Biochemist: A helix-borne tryptophan stands out among the lysines and arginines of this site on a bacterial toxin.

The target is: MSIRWDPLKNEWLKRTRGISFEDILRAPFVAIEQHPKRPNQKLMLFEREGYIWVVPYVENGEEVFLKTLFPSRMYTKKWIRGELE

The starting minibinder is: SSLDDRIDRLEMAYEFDKWDDIDDRFDRLSARLMASGGDSPAAALEIIEEVMSELEDAYEEEFEARLEEALEDD

Backbone model:
């Protein structure tokens, strides 16, 4: 299995959201969820400093491509409520 | 469903509308800037950051307005 991403987007995310794909992959893993709007995408959820970060990704064979990362108030609320498993 | 459930659904839907659109726009702008061959990656990032920051601000204003409207209806 390989994990890939767009290097320019990774740099942009680090500059604008304070975290890169490398950084988020080292955070505690929480769950995998289905993308609510895109049936071919899944979401990896990570915990960082009390917040849940969402990493949407696509699979192609044994390759995983990370699309982006963003903080989620809604998944953080679900996590605090014990609703993520 | 309760008011809390309605607010939660609004926040979830809006959150994904915002982030999906912003990140799709990054992908399109990035591809165009890099394909032009005129700008270095650092220069391209500066342009992208300015445009995307304005878009993120606009989405936050839009969400605040929609949330306020939803609360007034109840």

How should we read the comparisons?

Structural biologist: Every structure and binding effect here is predicted by computation, not measured. Each round mutates the incumbent, the best binder so far.

Biochemist: Round one tries D to T at position 23, F to Y at 26 and E to R at 49. What happens?

Structural biologist: Originally, D23 pairs with target K9 and R17, F26 lies against target L8, K9 and W12, and E49 pairs with target R15. The variant ranks far worse, with no reliable placement. Losing two acids beside basic residues may explain it.

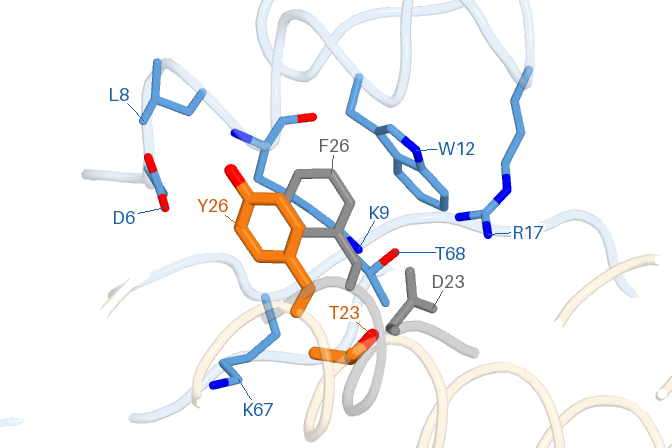
Binder D to T at 23 and F to Y at 26 near target K9 and W12, with old side chains gray, new ones orange and target residues blue. The close-ups each come from a single predicted structure, whose polar contacts are dashed; the text goes by what most predictions agree on, which may be fewer bonds.

Biochemist: What about E to Q at position 15, D to N at 24 and P to A at 41?

Structural biologist: E15 hydrogen-bonds to target S72 and the R73 backbone, D24 pairs with target R38, and P41 grazes target L8. Predicted affinity falls sharply, and the pose is uncertain. Neutralizing acids is again a suspect.

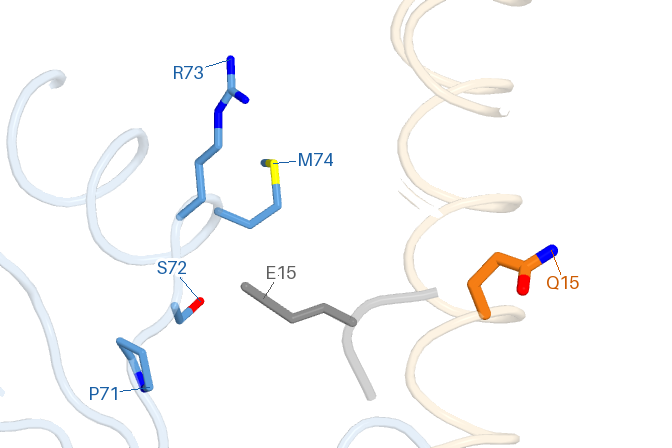
E to Q at binder position 15, overlaid on the earlier pose near target S72 and R73.

Biochemist: And E to K at position 11, F to Y at 16 and M to L at 34?

Structural biologist: Binder E11 pairs with target K77, F16 nestles among target H35, P36, L43, F70 and Y75, and M34 touches target L8. This ranks far lower, without a dependable pose. Charge reversal or a buried hydroxyl could be responsible.

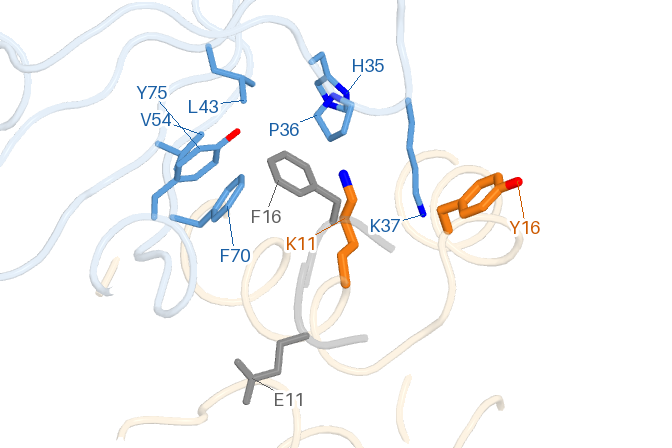
Binder F to Y at 16 and E to K at 11, overlaid on the earlier pose near target H35, F70 and Y75.

Biochemist: D to N at position 17, alone?

Structural biologist: D17 forms a salt bridge with target K37. Predicted affinity falls steeply, and no convincing complex emerges. Asparagine is similar in size, so the charge probably matters.

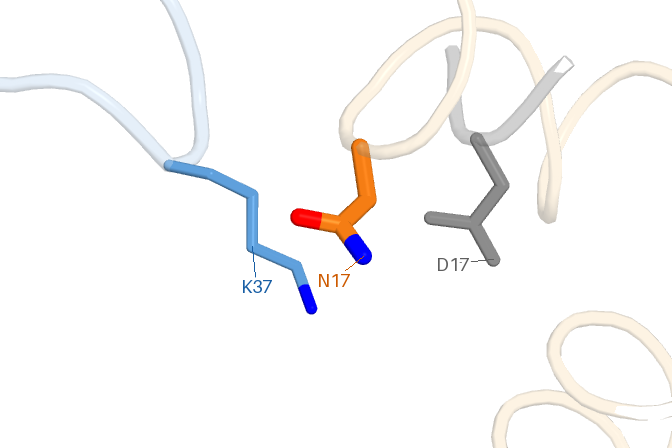
D to N at binder position 17 beside target K37.

Biochemist: A to S at position 13?

Structural biologist: A13 skims target K37. The ranking hardly moves. Serine also just reaches that lysine, suggesting a peripheral position. The incumbent stays.

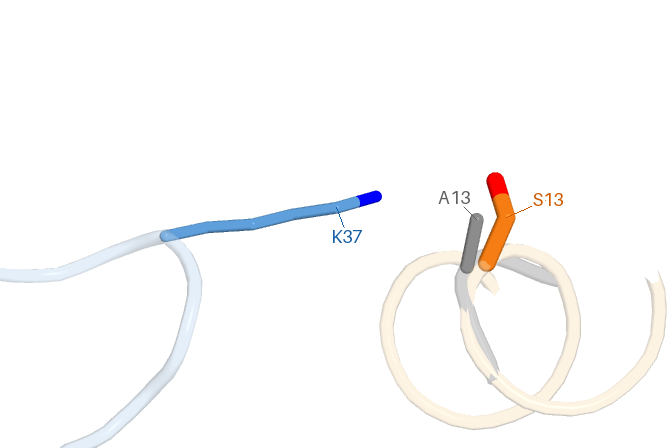
A to S at binder position 13 beside target K37.

Biochemist: How does D to E at position 20 fare?

Structural biologist: D20 rests against target R38 in a salt bridge. The variant ranks about level and is set aside. Glutamate keeps that bridge and hydrogen-bonds to target H35, perhaps offset by binder D27 losing target K67.

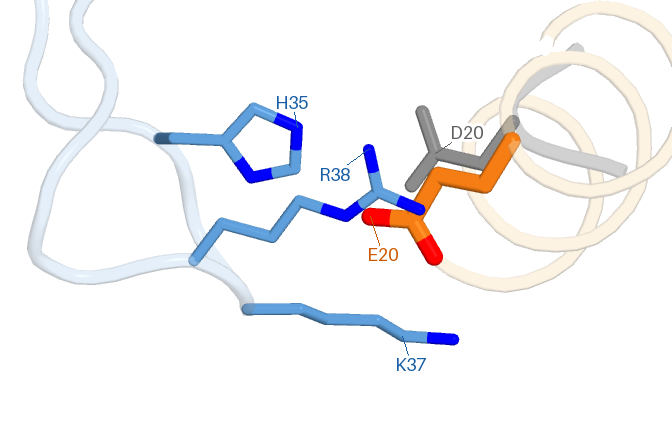
D to E at binder position 20 near target H35 and R38.

Biochemist: And D to Q at position 20?

Structural biologist: This replaces the same partner of target R38. Predicted affinity holds steady, so aspartate stays. Glutamine hydrogen-bonds to target H35 and R38, apparently making up for the charge.

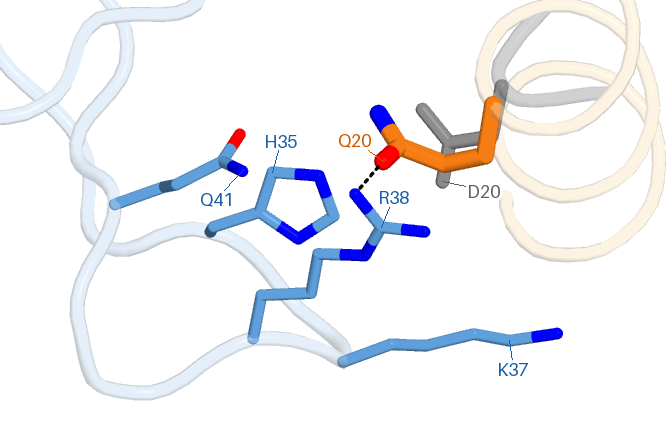
D to Q at binder position 20 near target H35 and R38.

Biochemist: E to D at position 11?

Structural biologist: The glutamate bridges to target K77. This design ranks higher and becomes the incumbent. D11 trades that bridge for contact with target M74, while binder D23 gains a bridge to target K67 and loses one to R17. The shorter acid may let the helix settle differently.

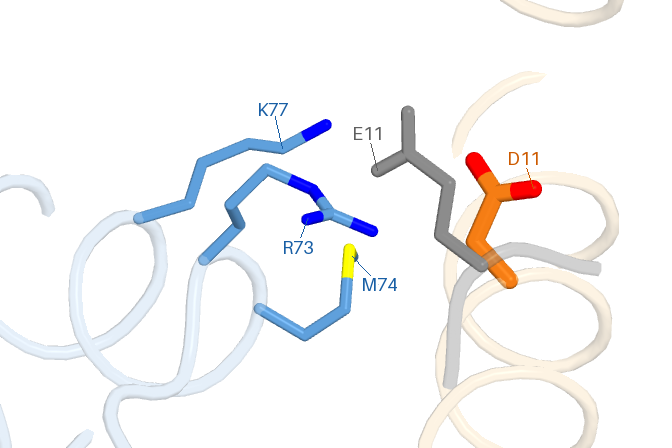
E to D at binder position 11 near target M74 and K77.

Biochemist: What of D to N at position 23?

Structural biologist: D23 now pairs with target K9 and K67 and touches T68. The mutant ranks far worse and cannot be placed reliably. Those lysines seem to need a negative partner.

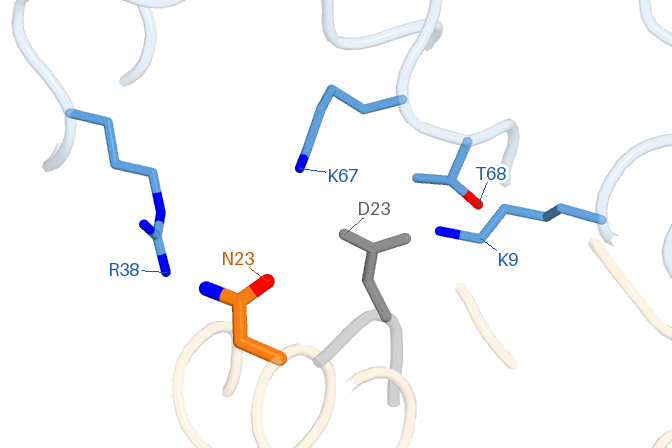
D to N at binder position 23, overlaid on the earlier pose near target K9 and K67.

Biochemist: The next round combines D to Y at position 8 with F to W at 26. The result?

Structural biologist: D8 touches target M74 and pairs with K77 and R81; binder F26 meets target L8, K9 and W12. Predicted affinity rises, and both mutations carry forward. Y8 leans on target K77, while W26 keeps the old contacts and adds target D6. Broader aromatic surfaces may help, though neither mutation is tested alone.

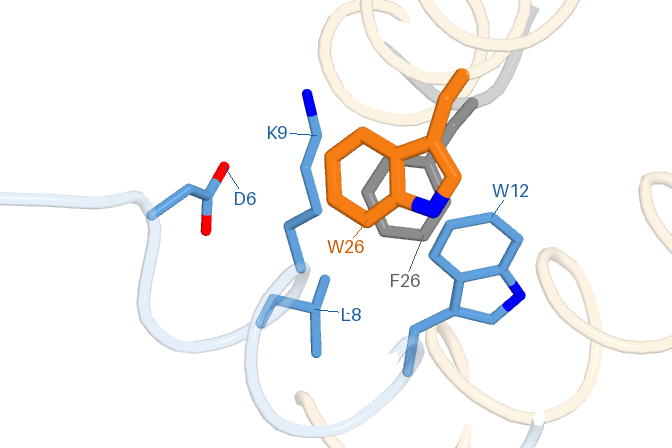
F to W at binder position 26 near target D6, L8, K9 and W12.

Biochemist: M to F at position 12, E to D at 15 and E to D at 62?

Structural biologist: M12 touches target M74, E15 holds target S72 and the R73 backbone, and E62 has no lasting contact. The trio ranks better, giving a new incumbent. F12 adds target P36; D15 keeps the hydrogen bonds and picks up target F70, which binder F16 releases. A closer fit is plausible, but the credit cannot be divided.

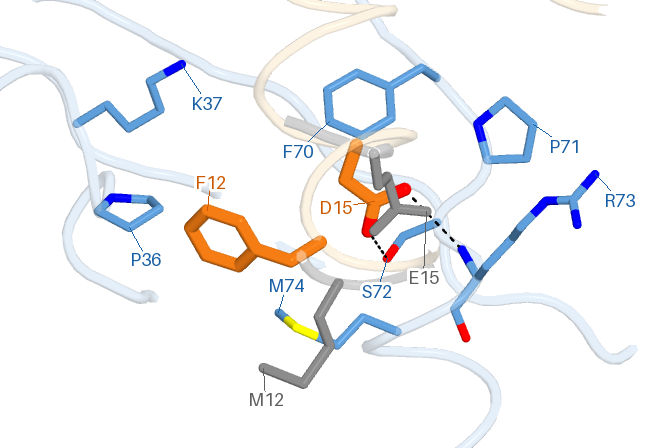
Binder E to D at 15 and M to F at 12 near target P36, F70, S72 and M74.

Biochemist: Y to F at position 14, F to L at 16 and D to L at 23?

Structural biologist: Y14 lies along target R73, F16 fills the target pocket around L43, and D23 bridges target K9 and K67. The ranking is far lower, with no trustworthy pose. Losing the charge at 23 could suffice, given the asparagine result.

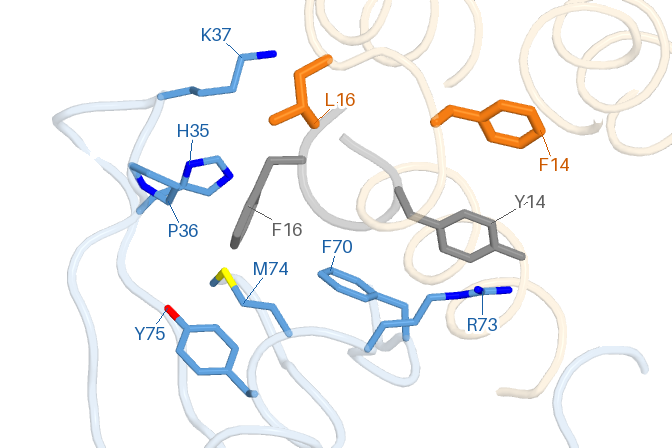
Binder F to L at 16 and Y to F at 14, overlaid on the earlier pose near target H35, R73 and Y75.

Biochemist: How about I to V at position 7, F to M at 16 and S to L at 30?

Structural biologist: I7 brushes target K77, F16 occupies its pocket, and S30 grazes target L8. Predicted affinity falls a long way. V7 remains marginal and L30 rests on target L8, while M16 gains target F70 but loses Y75 and a backbone hydrogen bond to K37. The pocket may prefer a plain phenyl ring.

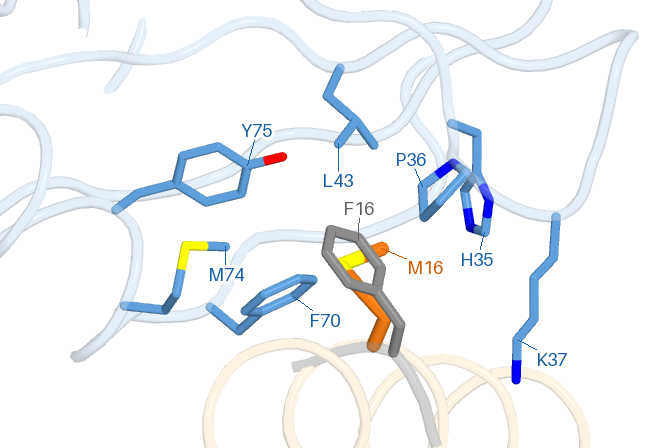
F to M at binder position 16 among target H35, P36, L43, F70 and Y75.

Biochemist: W to F at position 26, with I to L at 48?

Structural biologist: W26 spans target D6, L8, K9 and W12, and I48 touches target W12. It is roughly a tie, so the incumbent stands. F26 loses target D6, L48 moves to target L8, and binder I22 meets target W12, possibly compensating.

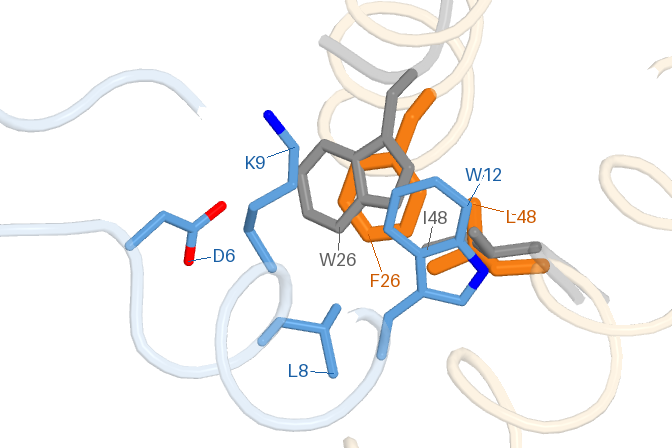
Binder W to F at 26 and I to L at 48 near target L8 and W12.

Biochemist: Y to W at position 14, W to F at 19 and E to Y at 56?

Structural biologist: Y14 touches target R73, W19 sits against target R17, F70 and P71, and E56 pairs with target R17. This ranks much worse. W14 and F19 keep those partners, while Y56 touches target W12 and hydrogen-bonds to R17. The smaller ring at 19 may hurt, as may lost salt bridges at 56 and between binder D23 and target K9.

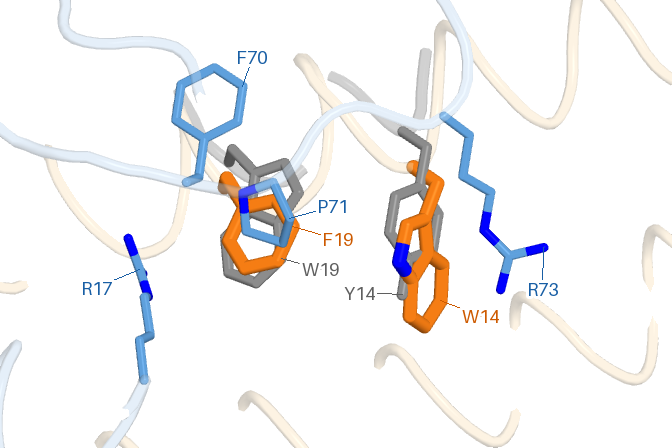
Binder W to F at 19 and Y to W at 14 near target R17, F70, P71 and R73.

Biochemist: And Y to F at position 14, L to V at 45 and E to I at 49?

Structural biologist: Y14 meets target R73, L45 contacts target L8, E11, W12 and R15, and E49 bridges to target R15. Predicted affinity falls heavily, and the binder shifts. F14 loses steady contact, and V45 gives up target W12 and R15, which binder I49 touches without a charge. Lost reach and charge pairing probably contribute.

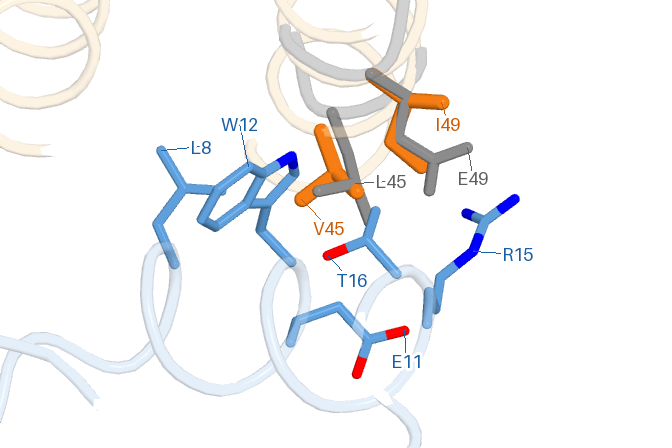
Binder L to V at 45 and E to I at 49 near target L8, W12 and R15.

Biochemist: Which design comes out on top?

Structural biologist: The incumbent from round eleven, carrying Y8, D11, F12, D15, W26 and D62, ranks far better than the start.

Its sequence is: SSLDDRIYRLDFAYDFDKWDDIDDRWDRLSARLMASGGDSPAAALEIIEEVMSELEDAYEEDFEARLEEALEDD

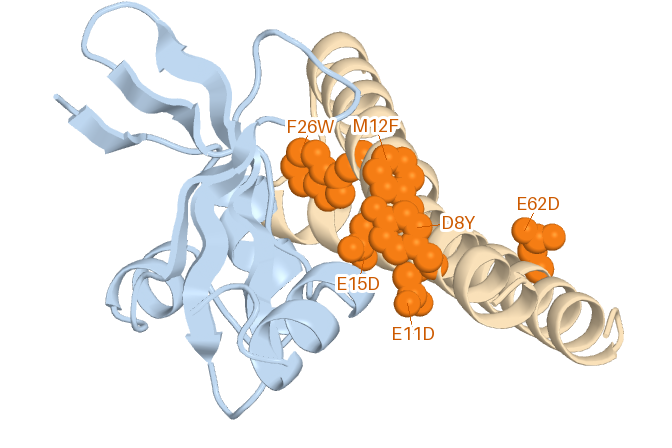
The final complex, with the target pale blue, the binder pale orange and side chains changed from the start as orange spheres.

Biochemist: So what does this target want?

Structural biologist: The predictions favor acids facing its basic residues, most clearly binder D17 for target K37 and D23 for target K9 and K67. Binder D24, D27, E49 and E56 also form salt bridges, although position 20 tolerates glutamine. Aspartate is preferred to glutamate at 11, and at 15 it preserves the hydrogen bonds.

They also favor large nonpolar surfaces, on evidence from combined mutations: binder F16 in the pocket, W19 against target F70 and P71, Y8 and F12 by target M74, and an aromatic at 26 with L45 around target L8 and W12. They argue against neutralizing binder positions 17 or 23 and, less certainly, against reversing interface charges, replacing F16, or shrinking W19 or L45.